Scientist: Which surface of the target does this nanobody cover?

Colleague: A patch of beta strands and surrounding loops on an AraC family transcriptional regulator from Actinomycetes. Every structure and binding outcome here is computed, with no experiment behind it.

Scientist: The target sequence, possibly a single domain, is: MDFDLSPPIGVGPLRIGMTRQSANAALDSFRDLSAVSESDRPGQRIFRPSGLMISIHCMRDMLEAIELGRPSAQTDRVIFRGLDVFAIPARELVQRMGEYTSIEADPDDPASLVVSDLLLSFWRPFTADDEPEEEQGYYFSSVLLARPGYYDTPAQAAERLQQSS

The starting nanobody, numbered sequentially rather than by an antibody scheme, is: QVQLQESGGGLVQPGGSLRLSCAASGFNLSDATNYWVRQAPEKGLEWVSTIYNGDGKTYYKDSVKGRFTVSRDNAKNTLYLQMNSLKPEDAAQYYCATRILGQPFKTYRGQGTQVTVSS

This is the structural model for those sequences.
């Protein structure tokens, strides 16, 4: 199954701004097409047989972020604008996205990548762009789709609220 | 306040064993992806092992696979690294690290614990 990342909206039936209850119901609707064991943790599902993991994060009962974890099998894919974000080497993904938008590296966490204009961020525990055998550092391990304003500074947040009124 | 405190390092002979601990406070380890990295003198940070949030799926660098075991005790909010059959190449400062969902992508690390392997 393909899980299309559609910022700022969400991933299929998972939509930013839903209640926790609605988001859990949306997670369960994916099960109609795949054999899935329920996670023992609220807001998390593991999709079998691929091992794709989806975690939701809610603030004040509103879905504000969706995280997808890299599957071990290619039967489920996470797609952004035609790219399988977990099957393409992290360096190549960064290069291709850099053709469209600004990319921000955190100097304190160089393996993290924030694409704030797209409300996406990518994470791996370390960088190993020249070592394909070190998969945890050669590919991204997770991607997070976030609500508008998730990455705002306090000044940017104040400005956004004025514009939305 | 997020805090991580490593312990359990020390001096061992080649072939010996150590168990590193990482006590976490300010968050639940089960709500985060937790991992071990190490740094030897004049080398960069090297990934060792990961345990993912939720189901606790584990991953290991090939050179430690079969010798090291990462685990988590949610009741004690503590991450462990059991290191067996230690080699001189494993000597390093070991750090536990964590990534918490719902915060800006930022790795939290402790101050580390030293592992020394000598004959």
């Amino acid at each position: 199954m393909d899980f299309d990342l559609s910022p700022p909206i969400g991933v299929g039936p998972l939509r930013i701004g839903m209640t926790r209850q609605s988001a859990n119901a949306a997670l369960d609707s994916f099960r109609d097409l795949s054999a899935v064991s329920e996670s023992d943790r609220p807001g998390q599902r593991i999709f079998r047989p691929s091992g794709l993991m989806i975690s939701i994060h809610c603030m004040r009962d509103m879905l504000e972020a969706i995280e997808l974890g890299r599957p071990s099998a290619q039967t489920d894919r996470v797609i952004f604008r035609g790219l399988d974000v977990f099957a393409i080497p992290a360096r190549e993904l960064v290069q291709r996205m850099g053709e469209y938008t600004s990319i921000e590296a955190d100097p304190d966490d160089p393996a993290s990548l924030v694409v704030s204009d797209l409300l996406l961020s990518f994470w791996r525990p370390f960088t190993a762009d020249d070592e394909p055998e070190e998969e945890q550092g050669y590919y991204f391990s997770s991607v997070l789709l976030a609500r508008p304003g998730y990455y705002d500074t306090p000044a940017q947040a104040a400005e956004r609220l004025q514009q939305s009124s | 306040q997020v805090q991580l405190q490593e312990s359990g390092g020390g001096l061992v002979q080649p072939g010996g064993s150590l168990r590193l601990s990482c006590a976490a406070s300010g968050f639940n380890l089960s709500d985060a992806t937790n991992y071990w990295v190490r740094q030897a003198p004049e080398k960069g940070l090297e990934w060792v092992s990961t345990i993912y949030n939720g189901d606790g799926k584990t991953y290991y660098k090939d050179s430690v696979k079969g010798r090291f075991t990462v685990s988590r005790d949610n009741a004690k909010n503590t991450l462990y690294l059991q290191m067996n059959s230690l080699k001189p190449e494993d000597a390093a400062q070991y750090y536990c690290a964590t990534r918490i969902l719902g915060q800006p992508f930022k790795t939290y690390r402790g101050q580390g614990t030293q592992v020394t392997v000598s004959s």

Each candidate is made from the incumbent, the best design so far, and compared with it. What does N53P in the binder's CDR2 do?

Colleague: It gives a large predicted gain and becomes the incumbent. N53 only grazes target R41, Q44 and M53, and proline grazes just Q44. Elsewhere, binder R72 gains a salt bridge to target D40 and binder G102 a backbone hydrogen bond to target E67, while binder S30 loses its bond to target R41. Proline restricts the backbone, so it may hold the loop in a favorable shape.

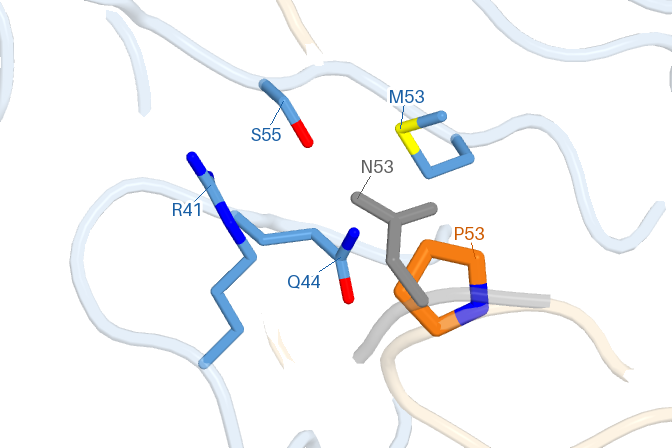
N53P is shown with the old side chain gray, the new one orange, and target R41, Q44, M53 and S55 blue. Throughout, dashed lines are the polar contacts of just the one model drawn; only those that persist from model to model count as bonds in the text.

Scientist: What about D31E in CDR1?

Colleague: Predicted binding is sharply reduced. D31 forms a salt bridge with target R41, whereas with glutamate the binder cannot be placed reliably. The charge is the same, so the extra length may spoil the pairing.

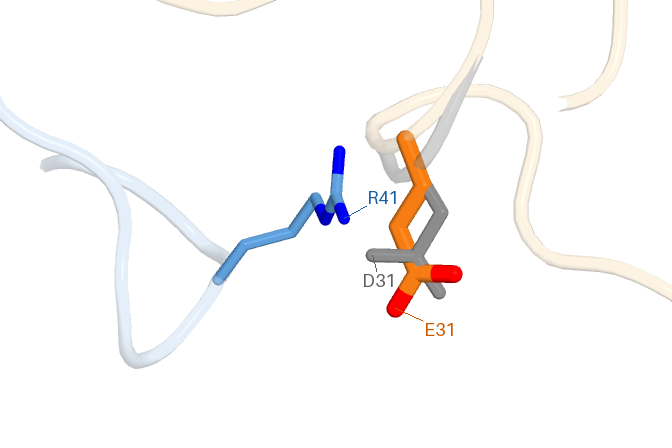
D31E is shown beside target R41.

Scientist: And P104G in CDR3?

Colleague: That candidate scores below the incumbent. Proline rests against target S121 and L144; glycine trades this for a backbone hydrogen bond to target Y150, and binder R72 loses its salt bridge. Lost packing and a looser loop may outweigh the new bond.

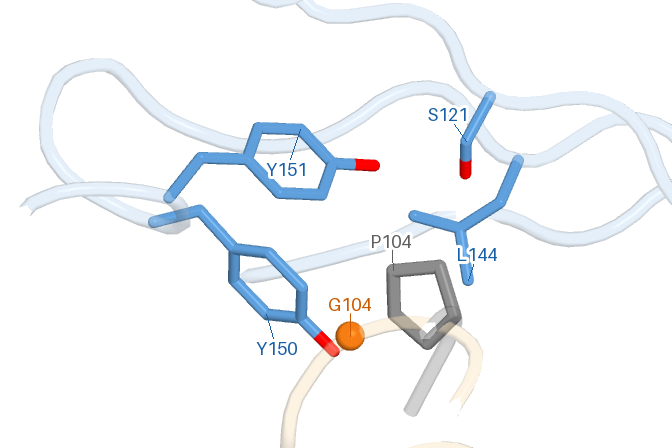
P104G is shown with target S121, L144, Y150 and Y151.

Scientist: How does L101F, in the same loop, fare?

Colleague: It is a large predicted loss. Leucine lies against target R41 and E67, while phenylalanine contacts target S55, I56, H57, E67 and L144. However, binder G102 loses its bond to E67, and binder R72 its salt bridge. The ring touches more of the target but may displace its neighbors.

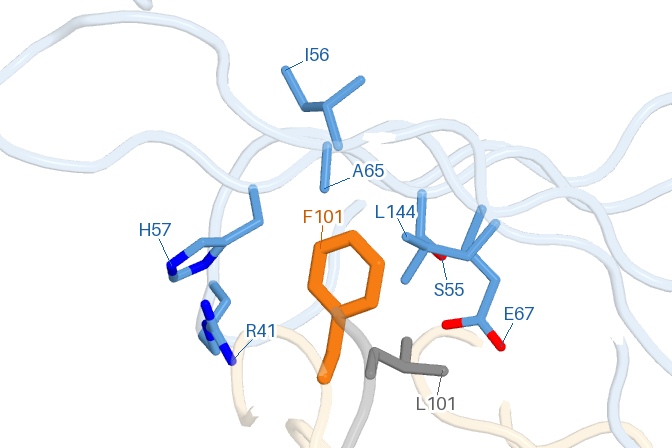
L101F is shown among target R41, S55, H57, E67 and L144.

Scientist: Suppose D31K, P53N and T107S come together.

Colleague: Predicted binding falls steeply, and no dependable arrangement emerges. In the incumbent, D31 pairs with target R41, P53 skims target Q44, and T107 in CDR3 leans on target D109. Lysine could repel R41, and P53N undoes the earlier gain, but their shares cannot be separated from that of T107S.

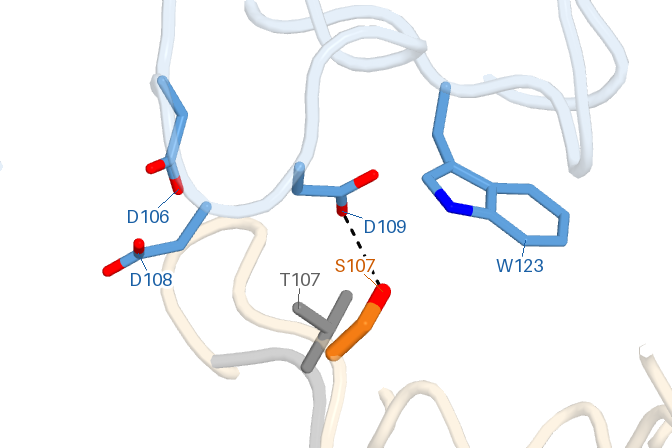
T107S is shown with target D106, D108, D109 and W123.

Scientist: What of T33L, P53N and G54N?

Colleague: This scores far below the incumbent, again with an uncertain placement. T33 in CDR1 sits against target W123, and G54 in CDR2 lightly touches target S39, D40 and Q44. Removing the proline probably contributes, so the other mutations cannot be judged individually.

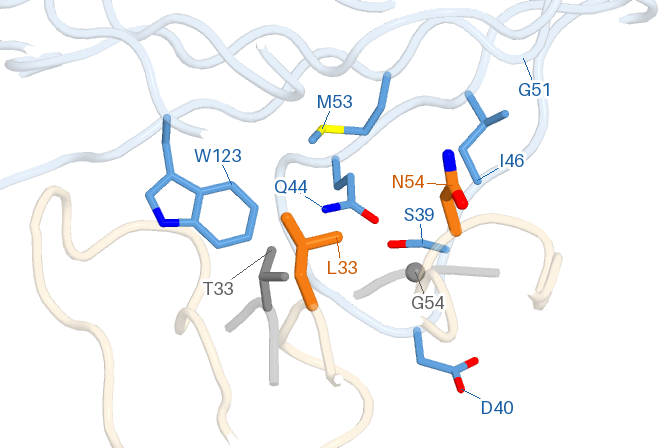
G54N and T33L are shown with target S39, D40, Q44 and W123.

Scientist: And P53Y with R99M and F105R in CDR3?

Colleague: A large predicted loss, with no trustworthy structure to inspect. Beforehand, R99 forms a salt bridge with target E67, lies against target W123 and hydrogen-bonds to target S142, while F105 contacts target V114 and Y151. Methionine cannot make that salt bridge, but losing the proline or putting a charge in place of the ring could also matter.

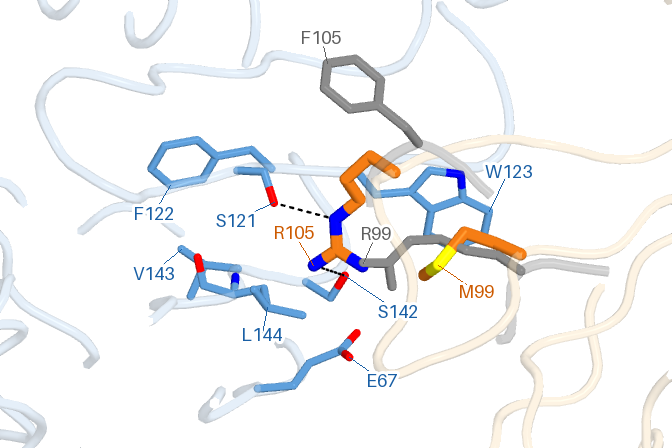
F105R and R99M are shown with target E67, W123, S142 and L144.

Scientist: What happens with D31E, D55G and R99H?

Colleague: Predicted binding is greatly reduced, and the binder shifts. E31 makes no lasting contact, G55 in CDR2 gives up the aspartate's packing against target I46, and H99 keeps target W123 but loses target E67 and S142. Binder Y52 also loses its hydrogen bonds to target Q136 and S141. The missing salt bridges may be what lets it slide.

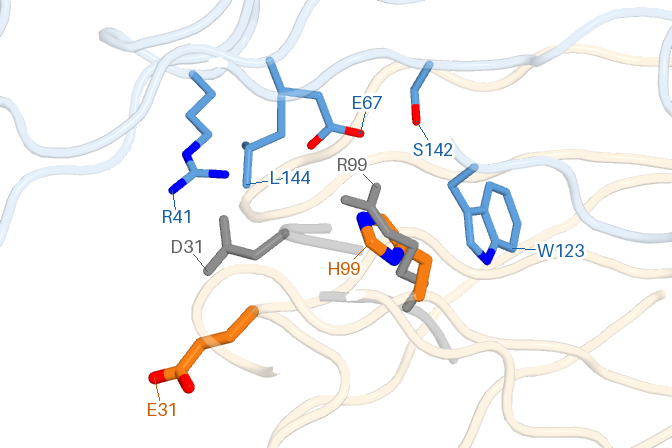
R99H and D31E are shown with target R41, E67, W123 and S142.

Scientist: How about G54Y alone?

Colleague: Predicted binding is essentially unchanged, so the incumbent stays. Where glycine makes only glancing contact, tyrosine settles against target I46 and M53, but binder R72 loses its salt bridge to target D40. There appears to be room for a ring, with no net benefit.

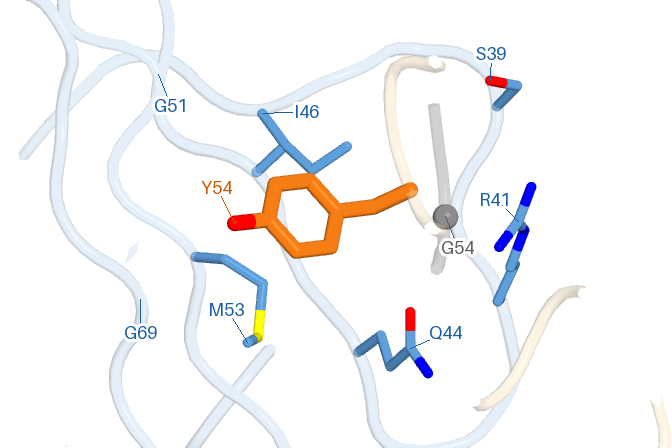
G54Y is shown with target S39, Q44, I46 and M53.

Scientist: What does L101D do?

Colleague: It brings a large predicted loss. Leucine's packing against target R41 and E67 gives way to a negative charge close to E67, which probably repels it. Binder R72 and T107 also lose their contacts with target D40 and D109, respectively.

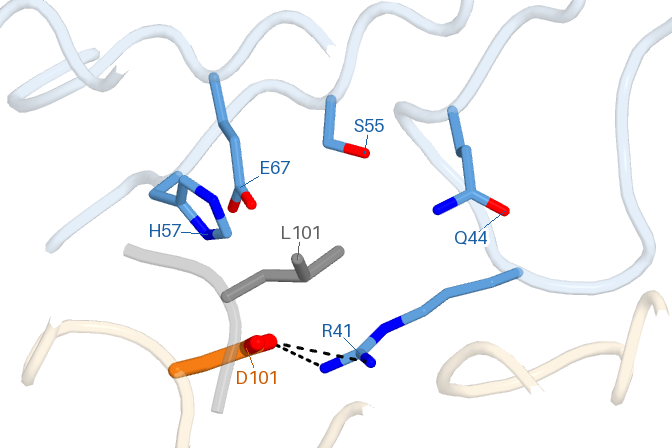
L101D is shown with target R41, S55, H57 and E67.

Scientist: And K57R in CDR2?

Colleague: Predicted binding is improved, and this candidate becomes the incumbent, carrying P53 and R57. Lysine merely brushes target S72, whereas arginine hydrogen-bonds to the backbone of target G51. Its longer reach and broad, donor-rich tip probably suit an exposed backbone carbonyl.

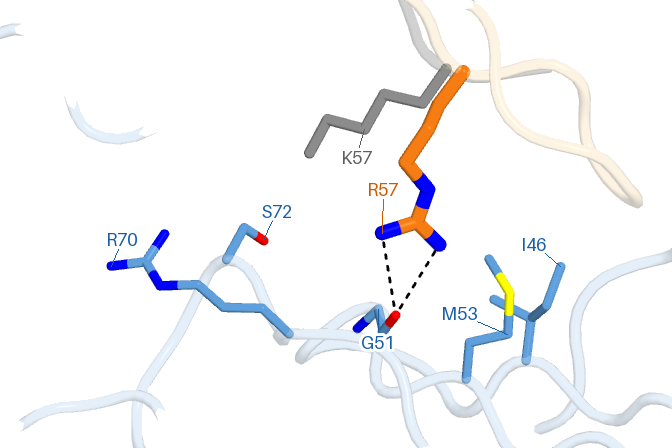
K57R is shown with target G51, R70 and S72.

Scientist: What follows from R99K?

Colleague: It scores about level with the incumbent and is not kept. Like arginine, lysine pairs with target E67 and lies against target W123, although binder K61 loses its salt bridge to target E134. A positive charge on a long side chain seems sufficient here.

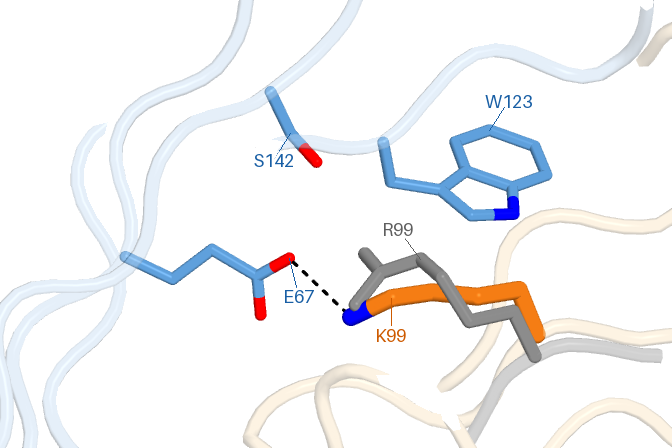
R99K is shown with target E67, W123 and S142.

Scientist: Take Y35L, D55L and F105L, a mutation in each CDR.

Colleague: Predicted binding is strongly reduced. L35 still contacts target W123 and P125, and L55 still contacts target I46. Position 105 moves from target S121, its partner in this incumbent, to target V114, and binder L101 leaves target R41. Such modest contact changes do not explain the size of the loss.

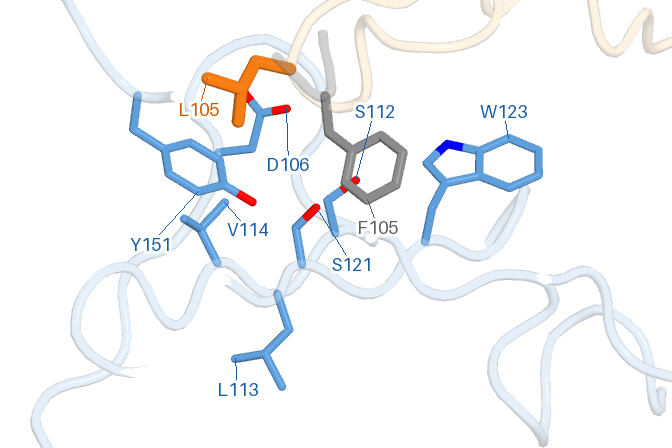
F105L is shown with target S112, V114, S121 and W123.

Scientist: What about R57T?

Colleague: It scores far below the incumbent, and the binder's position becomes uncertain. Threonine is probably too short to bond to target G51 as arginine does. Yet lysine also lacks that bond and is tolerated, so length or positive charge may matter more broadly.

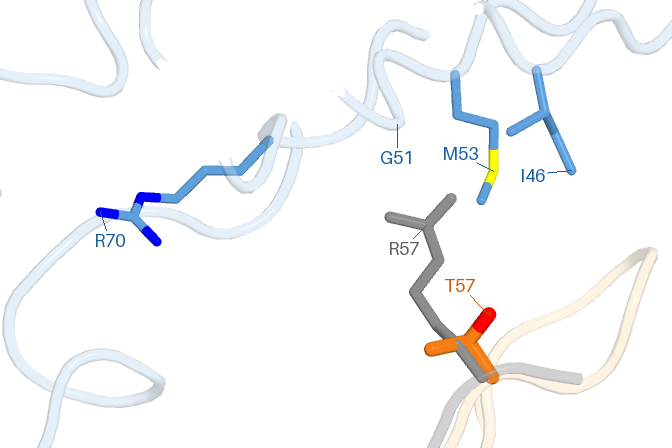
R57T is laid onto the earlier design's pose, with target I46, G51, M53 and R70.

Scientist: And Q103F in CDR3?

Colleague: The predicted loss is large. Glutamine hardly reaches target Y150, while phenylalanine rests against it. Binder D31, W47 and G54 gain contacts too, although binder L101 loses target R41. The contacts offer no clear explanation.

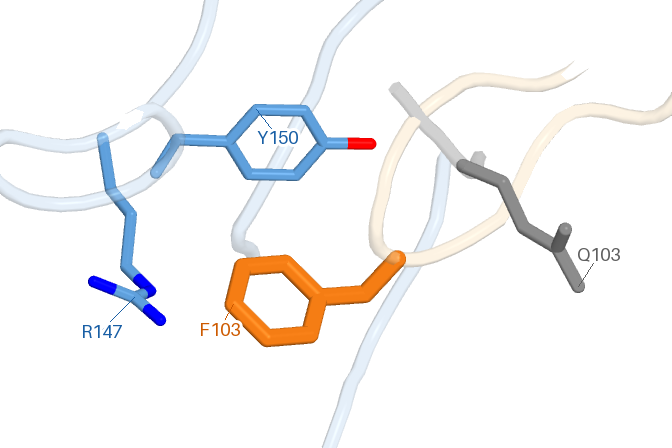
Q103F is shown with target R147 and Y150.

Scientist: How do S30Y, T33Y and G102N fare together?

Colleague: They give a predicted gain and are all carried forward. In CDR1, Y30 lies against target D40 and R41, where serine only grazes R41. Y33 keeps threonine's contact with target W123, adds target S142 and hydrogen-bonds to the backbone of target S141. In CDR3, N102 retains glycine's backbone bond to target Y150, adds bonds to target S55 and E67, and fits against target H57 and L144. Binder L101 loses target R41, and binder T107 loses target D109. The larger side chains may fill spare room while satisfying polar groups, but no single mutation can take the credit.

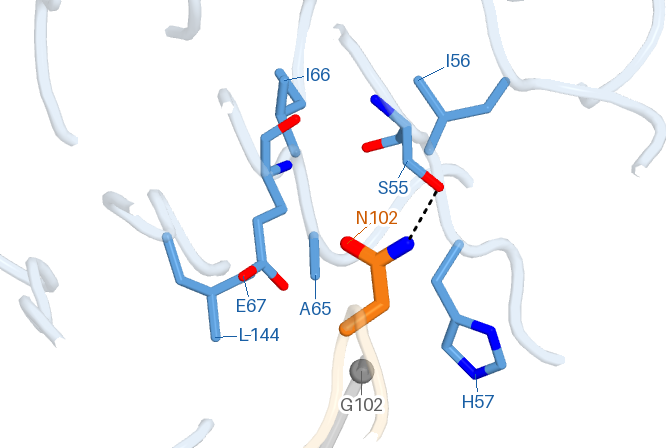
G102N is shown with target S55, H57, E67 and L144.

Scientist: What does N28T in CDR1 do?

Colleague: It leaves predicted binding about the same, and the incumbent stands. Neither side chain makes a persistent contact with the target, which probably explains the indifference.

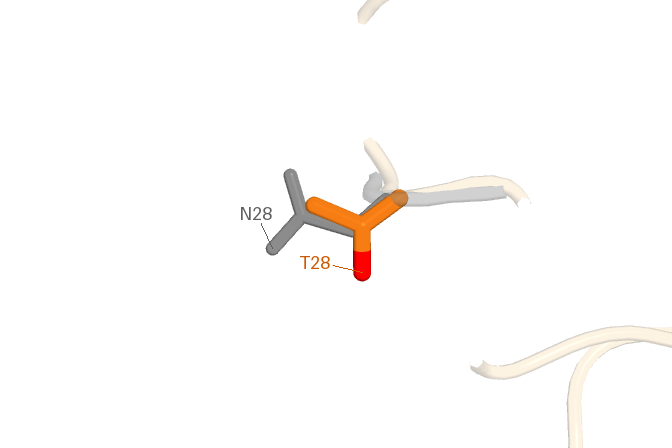
N28T is shown with no target residue close enough to draw.

Scientist: Which design comes out best overall?

Colleague: The one carrying S30Y, T33Y, N53P, K57R and G102N. It scores far above the start, and its interface is predicted with confidence.

Its sequence is: QVQLQESGGGLVQPGGSLRLSCAASGFNLYDAYNYWVRQAPEKGLEWVSTIYPGDGRTYYKDSVKGRFTVSRDNAKNTLYLQMNSLKPEDAAQYYCATRILNQPFKTYRGQGTQVTVSS

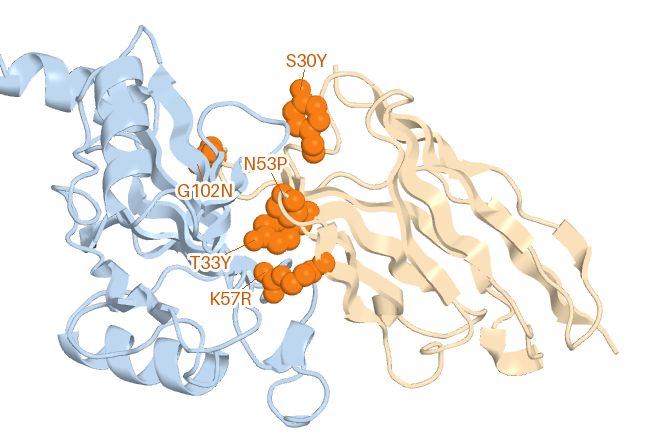
The final complex is shown with the target pale blue, the binder pale orange, and side chains that differ from the start as orange spheres.

Scientist: So what does this target want from a binder?

Colleague: The predictions favor matched charges: a short acid at binder position 31 for target R41, and arginine or lysine at 99 for target E67. In CDR2 they favor proline at 53, probably for loop shape, and arginine at 57 to reach the target backbone at G51 and R70. As a set, tyrosines at 30 and 33 and asparagine at 102 add packing and hydrogen bonds. The binder's aromatic Y35, W47, Y52 and Y59 cover the target around W123, P125, F126 and Q136, though none is varied alone.

In CDR3, the predictions favor keeping leucine at 101, glutamine at 103 and proline at 104. They disfavor an acid at 101 beside target E67, phenylalanine at 101 or 103, a longer acid at 31 and threonine at 57. Extra contact alone does not ensure a predicted gain; a side chain also seems to need the length, charge and shape that suit its site.